User: The target is a plasmid stabilization system protein from Pseudomonas.

Target sequence: MAQYRISNAARTDIVDILRSSQLQFSDAARHRYQALILTALQEIAALPQRIGTAGRDDVAPGLRSYHLTHSRQSARQSRAYVKKPRHIVFYRVLTGDVIEVVRLLHDAMDVQLHFPEEQ

Starting binder: SEAEERARADFRALLRAGRRRGFDSEVLAVIDRGERLFLRYEAGEGTLSSAVRAIVRALRRLGRNDPHLEEYIDHLDEALADAEEIEEARRQ

Folding the sequences together gives this model.
């Protein structure tokens, strides 16, 4: 019953991440990273406060984060796996046991610059 | 098999990608040797894993402290792991 939905901004983030992986490396690299992202979203939806998650009210009210590195092993389909994931999932927990994926950002980015001011 | 075809395509793509990343001439020479090893493998000489492993070892031997090269090597290690798994499965 793990449920999540992906915001328009996060969908764009995912498309850009996967396109970059394919262009910079290979289609196989893109497929591994895609499986990693999917696994991570399913794991967060199943247990939104699982190990590796953190509250990020410092960035925006109710925001949580999860670095993709925490899903490396569970995302494996073979001996190969993404060795050094570089992206963080930002999400919120909604009513009805659903999470909203807000952004996926590179871990070197200044997080404050990528969230709009609260209104 | 589909897995073997994907492993071959992966290494081929990584060789092409390596030539596009702006590496210096010593790194490019290793990548060029990698292409020759890959062509020999396609012609039936040796194994895919041995070709990939040779490139990884040669790149590490250069001793570069370059995060972009390290990222490229990490992807080669992923391709190596796939090749090894396929070859291990064949020995059953």
């Amino acid at each position: 019953m793990a449920q999540y939905r992906i915001s328009n901004a996060a969908r764009t983030d995912i498309v850009d991440i996967l396109r970059s992986s394919q262009l910079q490396f290979s289609d196989a690299a893109r497929h591994r990273y895609q499986a990693l992202i999917l696994t991570a979203l399913q794991e967060i939806a199943a247990l939104p406060q699982r190990i590796g998650t953190a509250g990020r009210d410092d960035v925006a009210p109710g925001l949580r984060s999860y670095h993709l590195t925490h899903s490396r092993q569970s995302a494996r389909q073979s001996r190969a796996y993404v060795k050094k994931p570089r992206h963080i999932v930002f999400y919120r927990v909604l009513t009805g046991d659903v999470i909203e994926v807000v952004r996926l950002l590179h871990d070197a980015m200044d997080v404050q610059l990528h969230f709009p001011e609260e209104q | 098999s589909e897995a073997e075809e994907r492993a071959r395509a992966d290494f081929r793509a990584l060789l092409r990608a390596g030539r596009r990343r702006g590496f210096d001439s010593e790194v490019l020479a290793v990548i060029d040797r990698g292409e020759r090893l890959f062509l020999r493998y396609e012609a039936g000489e040796g194994t895919l894993s041995s070709a990939v492993r040779a490139i990884v070892r040669a790149l590490r031997r250069l001793g570069r402290n370059d995060p972009h090269l390290e990222e490229y090597i990490d992807h080669l290690d992923e391709a190596l792991a796939d090749a090894e798994e396929i070859e291990e499965a064949r020995r059953q």

Expert: Every structure and binding outcome here is a prediction, with nothing measured.

User: The first step gives the binder aspartate, isoleucine and leucine in place of Glu71, His75 and Glu78. The first two touch target Phe25; Glu78 meets target Arg32 and Tyr81. What happens?

Expert: The variant greatly underperforms the start in silico and finds no reliable pose. Leucine cannot keep the Arg32 salt bridge, one possible cause.

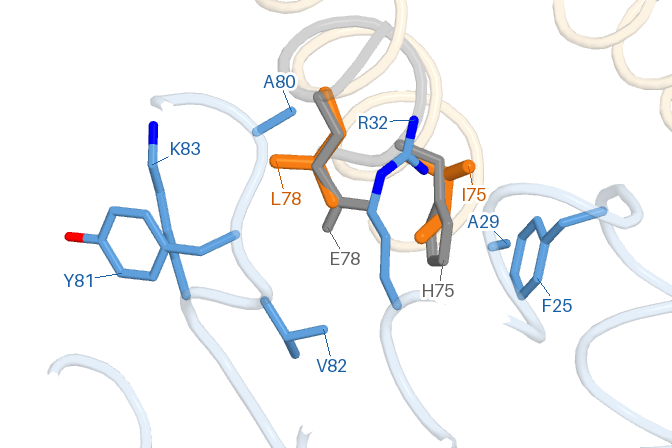
Leucine 78 and isoleucine 75 near target Phe25 and Arg32, with old side chains gray, new ones orange and target residues blue. Each close-up shows one of several predicted models, with close polar atoms joined by dashes; the discussion ignores those that don't recur across predictions.

User: What about methionine, serine and isoleucine in place of Asp10, Arg21 and His75? Asp10 contacts target Ser26, Ala28 and Arg32; the others touch Phe25.

Expert: Binding is far less likely, by the model. Placement becomes uncertain, perhaps through lost polar bonds and altered packing around target Phe25.

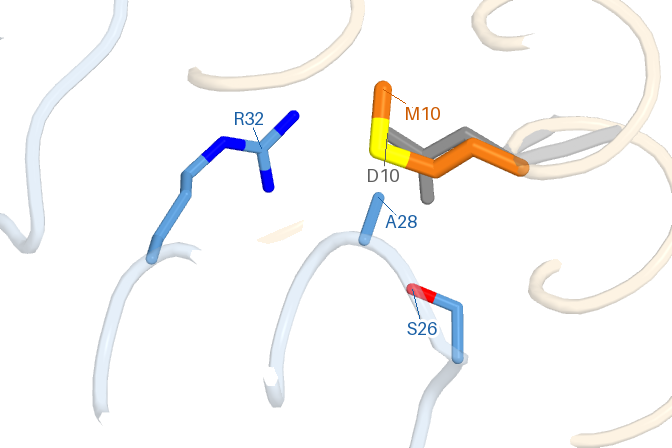
Methionine 10 overlaid on the earlier pose, near target Ser26 and Arg32.

User: And methionine, lysine and alanine in place of Ala13, Glu71 and Glu85, which touch target Ser26, Phe25 and Arg79 respectively?

Expert: This is computed to be very unfavorable. No convincing complex forms, leaving the cause unclear.

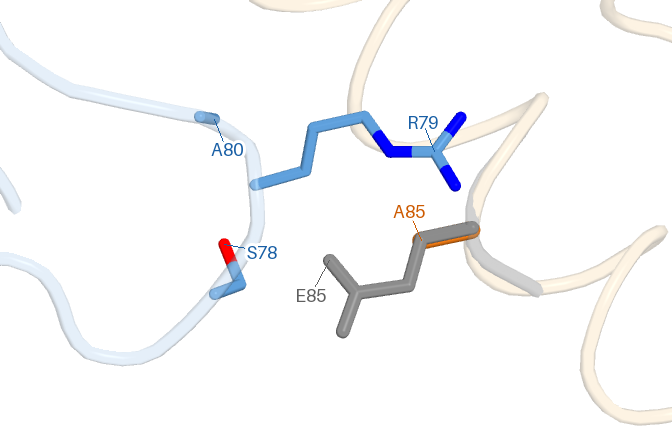
Alanine 85 overlaid on the earlier pose, near target Ser78 and Arg79.

User: How about glutamine in place of Glu78, which pairs with target Arg32 and touches Tyr81?

Expert: It outperforms the start in silico, becoming the running best. Glutamine loses the salt bridge but reaches target Val82 and hydrogen-bonds to the backbone of target Lys83, which also pairs with binder Asp74. A better grip on this loop may explain the gain.

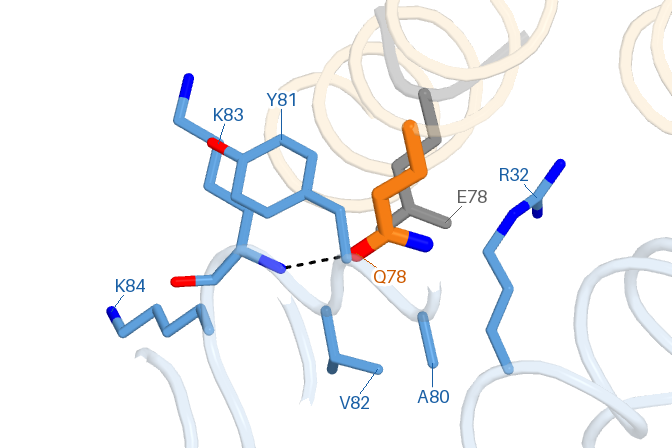
Glutamine 78 near target Arg32, Val82 and Lys83.

User: Next come tyrosine, methionine and glutamate in place of Ala13, Leu14 and Arg60, which neighbor target Ser26, Phe25 and Lys83 respectively.

Expert: The model makes binding much less likely. Tyrosine hydrogen-bonds to the target's Leu23 backbone, but methionine only grazes Phe25, and binder Asp10 loses its hydrogen bond and salt bridge, plausibly outweighing that gain.

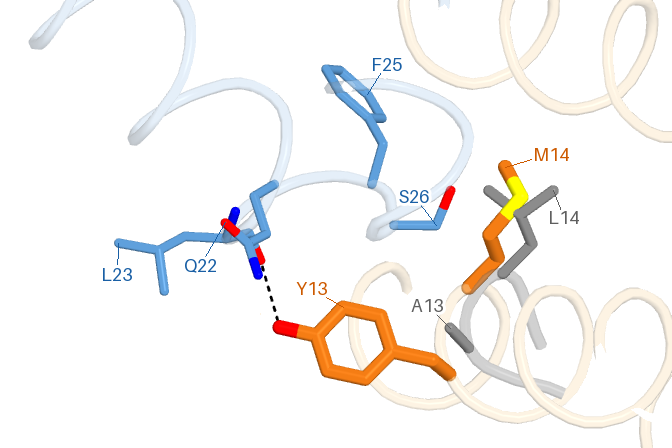
Tyrosine 13 and methionine 14 near target Leu23, Phe25 and Ser26.

User: What of methionine and isoleucine in place of Ile55 and Val56, third-helix residues without steady target contact?

Expert: The pair is computed to be favorable and joins Gln78 in the running best. Neither engages the target, so contacts don't explain it; packing within the binder might.

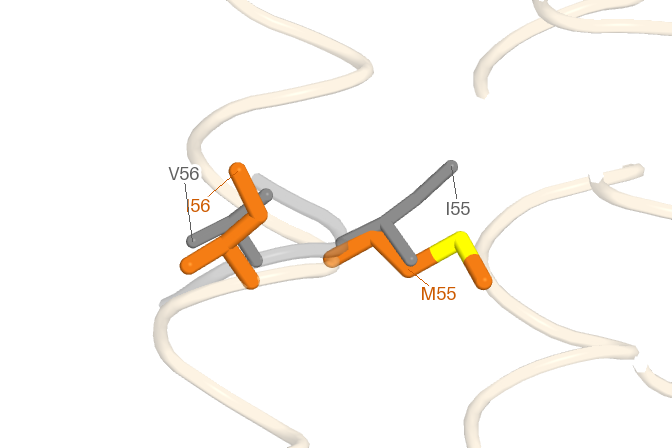
Methionine 55 and isoleucine 56 in the binder.

User: And histidine in place of Glu70, off the interface, with glutamate in place of Asp82, which pairs with target Arg32?

Expert: These underperform badly in silico. That pairing survives, but binder Asp74 loses target Lys83, suggesting a disturbed fit against the loop.

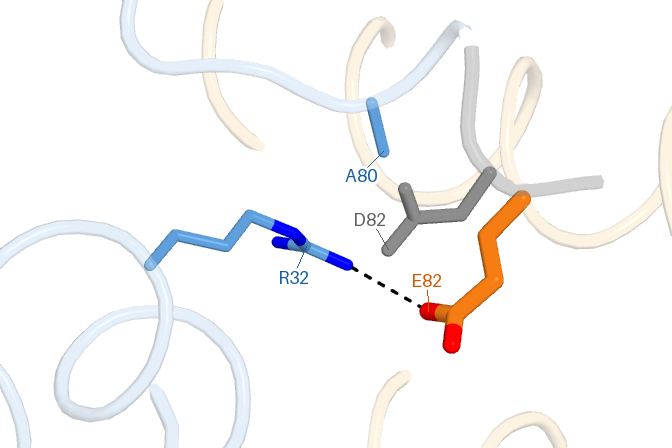
Glutamate 82 near target Arg32 and Ala80.

User: Suppose glutamate goes in place of Gln78, which touches target Arg32 and the Lys83 loop, with arginine and glutamine in place of noncontacting Leu39 and Arg90?

Expert: Binding is less likely, by the model. Glutamate regains the Arg32 salt bridge, but binder Asp74 loses its own to target Lys83, possibly a poor trade.

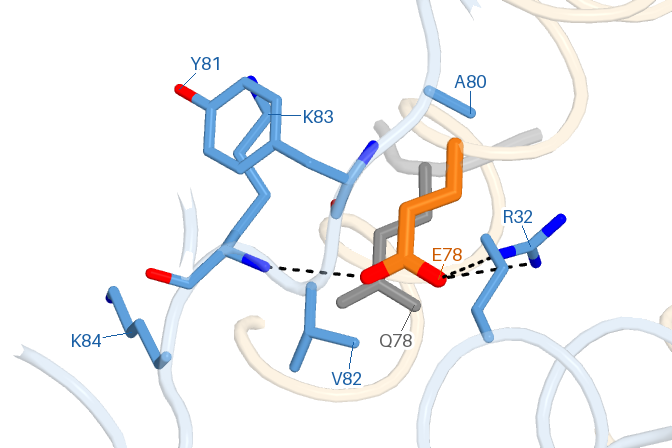
Glutamate 78 near target Arg32, Tyr81 and Lys83.

User: How about tyrosine in place of that same Gln78, and aspartate in place of Glu85, which pairs with target Arg79?

Expert: The step is computed to be strongly unfavorable. Aspartate keeps the pairing, but position 78 loses target Tyr81 and binder Asp74 loses target Lys83, probably loosening the hold on the loop.

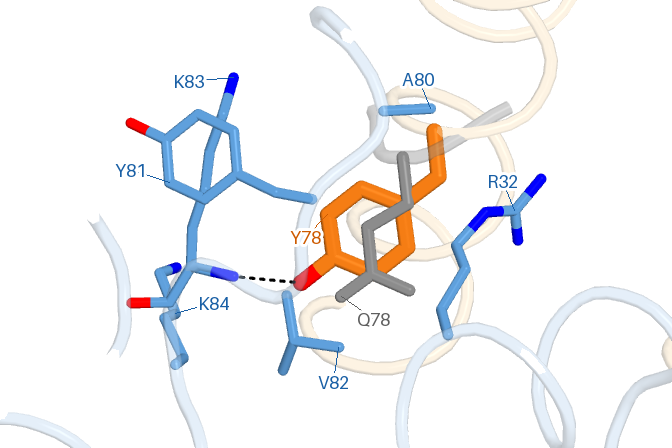
Tyrosine 78 near target Arg32, Tyr81 and Lys83.

User: And aspartate, methionine and tryptophan in place of Glu70, Asp77 and Gln78? The latter two contact target Lys83.

Expert: In silico, this underperforms severely, with no dependable pose. Tryptophan may be too bulky here, though its effect isn't isolated.

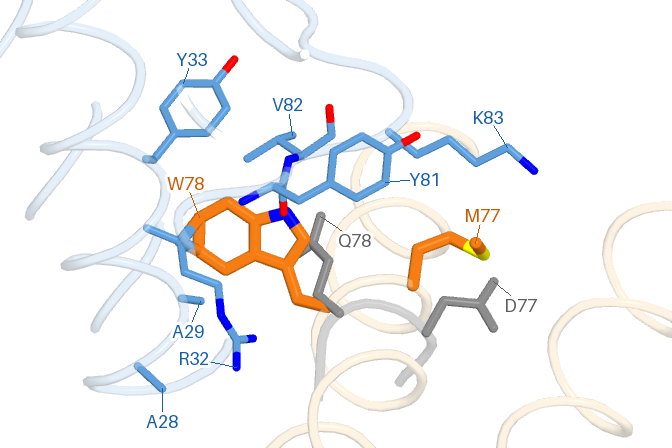
Tryptophan 78 and methionine 77 near target Arg32 and Lys83.

User: What about just glutamate in place of Gln78, beside target Arg32 and the Lys83 loop?

Expert: The model rates binding far less likely. Glutamate pairs with target Arg32 but loses Val82, and binder Asp74's bridge to target Lys83 breaks. Those loop contacts seem worth more than the added charge pair.

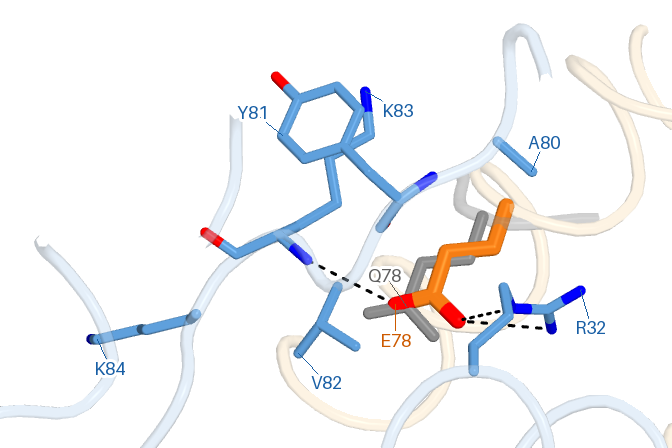
Glutamate 78 near target Arg32, Val82 and Lys83.

User: Next are asparagine, glutamine and tyrosine in place of Arg21, Arg60 and Asp82, neighbors of target Phe25, Lys83 and Arg32 respectively.

Expert: Together they are computed to be highly unfavorable. No clear pose emerges; losing packing and a salt bridge may outweigh any relief of repulsion near target Lys83.

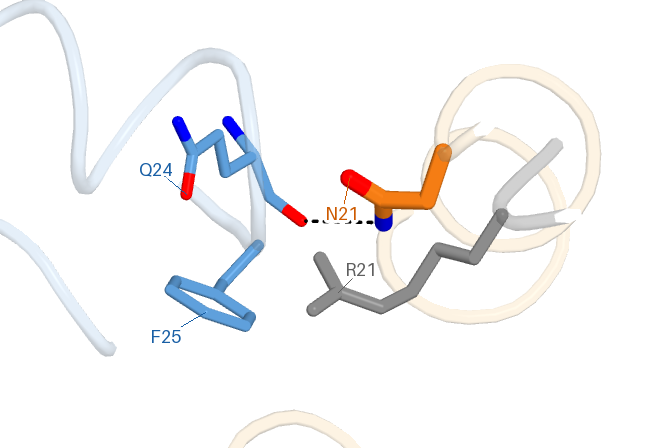
Asparagine 21 near target Gln24 and Phe25.

User: And tyrosine in place of Arg21, which lies against target Phe25, with glutamine in place of noncontacting Glu70?

Expert: This underperforms by a wide margin in silico, and docking is uncertain. Arginine's flexible chain may fit against Phe25 better than a rigid ring.

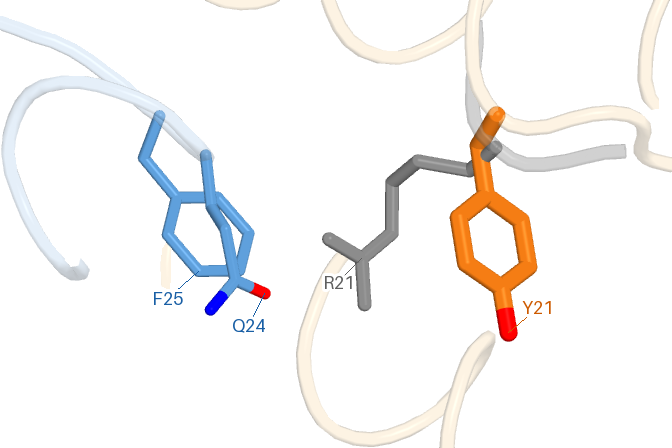
Tyrosine 21 overlaid on the earlier pose, near target Gln24 and Phe25.

User: What of serine in place of Arg20, which hydrogen-bonds to the target's Leu23 backbone, and leucine in place of Asp77, partner of target Lys83?

Expert: By the model, binding becomes much less likely. Neither replacement holds the target, and binder Gln78 loses its backbone hydrogen bond, so both contact patches probably suffer.

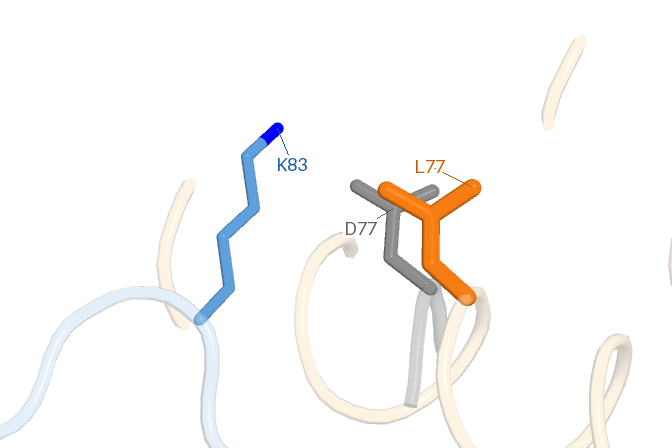
Leucine 77 near target Lys83.

User: How about glutamate in place of Asp74 and aspartate in place of Glu85, partners of target Lys83 and Arg79 respectively?

Expert: The swap is computed to be very unfavorable. Aspartate keeps target Arg79, but the longer glutamate switches to target Lys84, and binder Asp77 loses target Lys83. Reach apparently matters alongside charge.

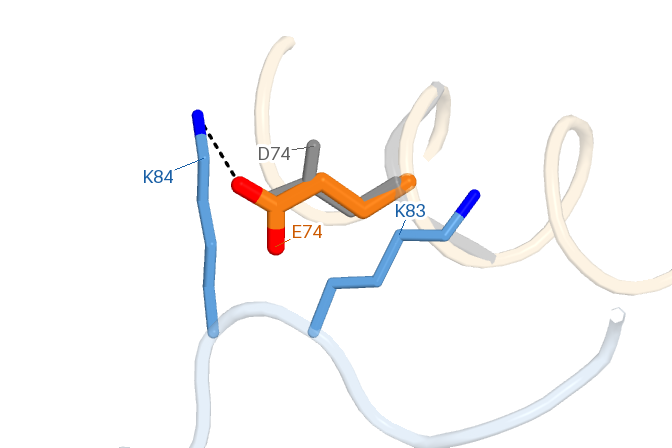
Glutamate 74 near target Lys83 and Lys84.

User: And aspartate in place of Ala17, which grazes target Gln24 and Phe25, with tyrosine in place of His75, which rests against Phe25?

Expert: They underperform heavily in silico, without a trustworthy pose. Added charge and bulk may both be awkward beside that hydrophobic ring.

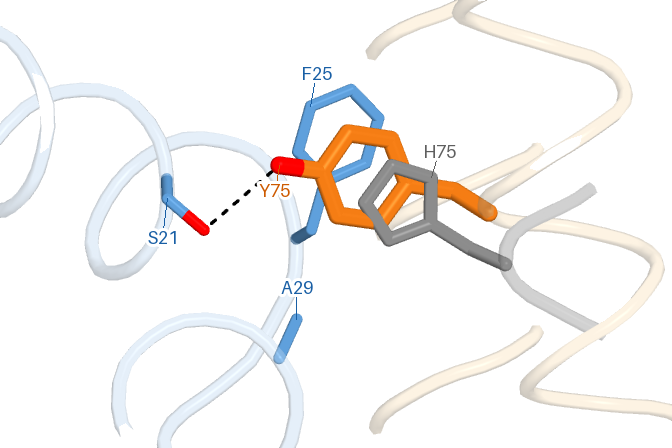
Tyrosine 75 near target Phe25 and Ala29.

User: What about alanine and arginine in place of noncontacting Arg6 and Leu39, plus glutamate in place of Gln78, beside target Arg32 and the Lys83 loop?

Expert: This outperforms the running best in silico and replaces it. Glutamate now pairs with target Arg32 while keeping Val82 and the Lys83 backbone bond, and binder Asp74 keeps its bridge. Since glutamate alone is unfavorable, its companions presumably help indirectly; neither steadily touches the target.

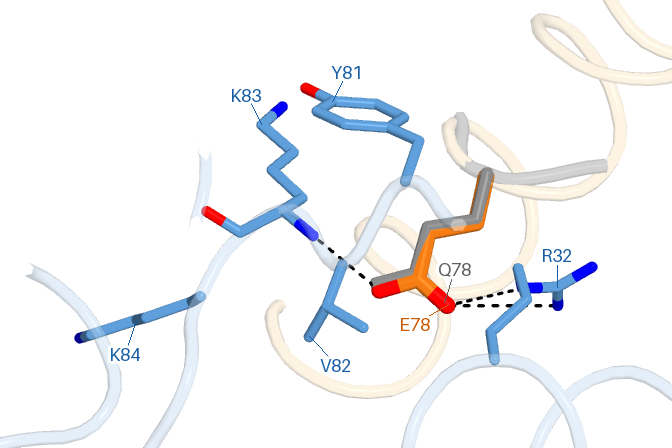
Glutamate 78 near target Arg32, Tyr81, Val82 and Lys83.

User: And arginine, aspartate and proline in place of Leu14, Glu71 and Asp77? The first two touch target Phe25, the third Lys83.

Expert: Binding is far less likely, by the model. The pose shifts, arginine sits near the like-charged target Arg32, and binder Asp10 loses its bridge there. Repulsion may contribute, as may proline straining the fourth helix.

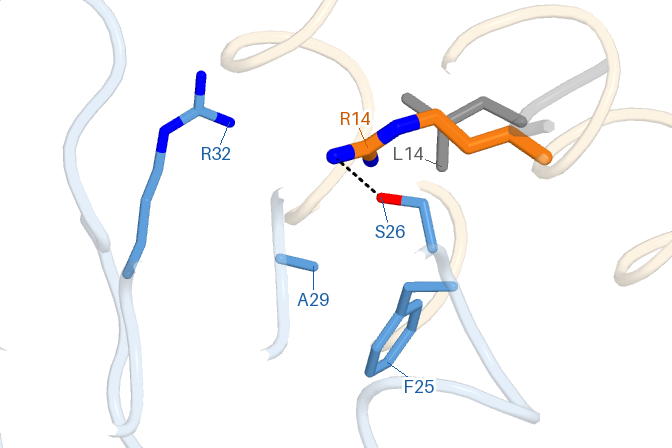
Arginine 14 near target Phe25, Ser26 and Arg32.

User: What about tryptophan alone in place of Asp77, which pairs with target Lys83?

Expert: It is computed to be about neutral, so the running best stays. Tryptophan lies against the lysine, perhaps offsetting the salt bridges lost from binder positions 77 and 74.

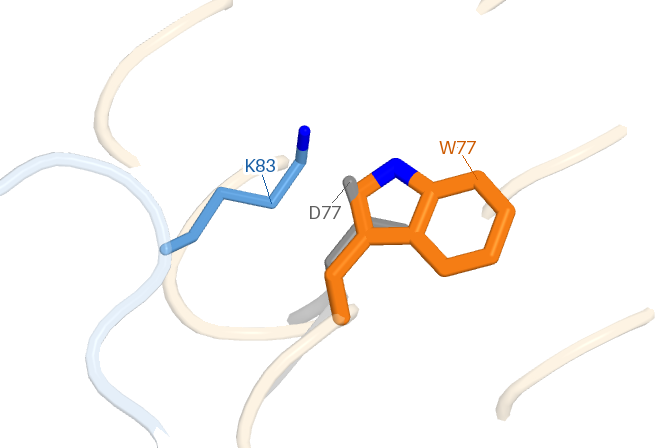
Tryptophan 77 near target Lys83.

User: Which design is best overall?

Expert: The one carrying alanine, arginine, methionine and isoleucine in place of Arg6, Leu39, Ile55 and Val56, with Glu78 restored. It far outperforms the start in silico, with a confidently predicted interface.

Final binder: SEAEEAARADFRALLRAGRRRGFDSEVLAVIDRGERLFRRYEAGEGTLSSAVRAMIRALRRLGRNDPHLEEYIDHLDEALADAEEIEEARRQ

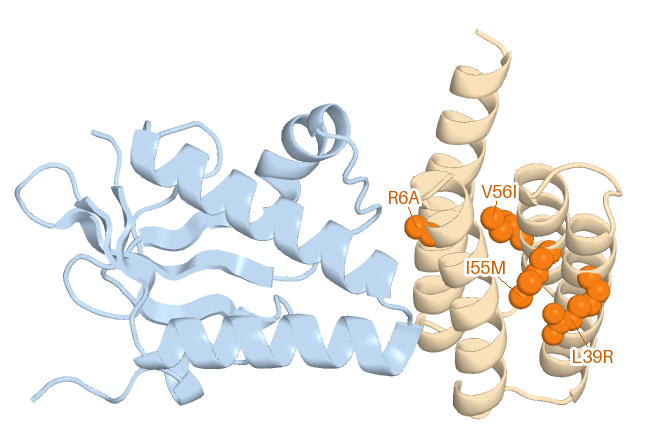
The final complex, with the target pale blue, the binder pale orange and side chains that differ from the start as orange spheres.

User: What does this target want from a binder?

Expert: The predictions favor surrounding target Phe25 with the nonpolar surfaces of binder Leu14, Arg21, Glu71 and His75, flanked by hydrogen bonds from binder Arg20 and Asp10. They also favor acids of suitable length facing the target's positive charges: binder Asp10, Glu78 and Asp82 for Arg32, Asp74 and Asp77 for Lys83, and Glu85 for Arg79.

At binder position 78, glutamate is favored only where the loop contacts survive; otherwise glutamine does better. Position 77 tolerates tryptophan, and mutations outside the interface can help. The predictions disfavor rings at 78, new charge or bulk around target Phe25, altered acid lengths and proline in the fourth helix, though these warnings all rest on combined mutations.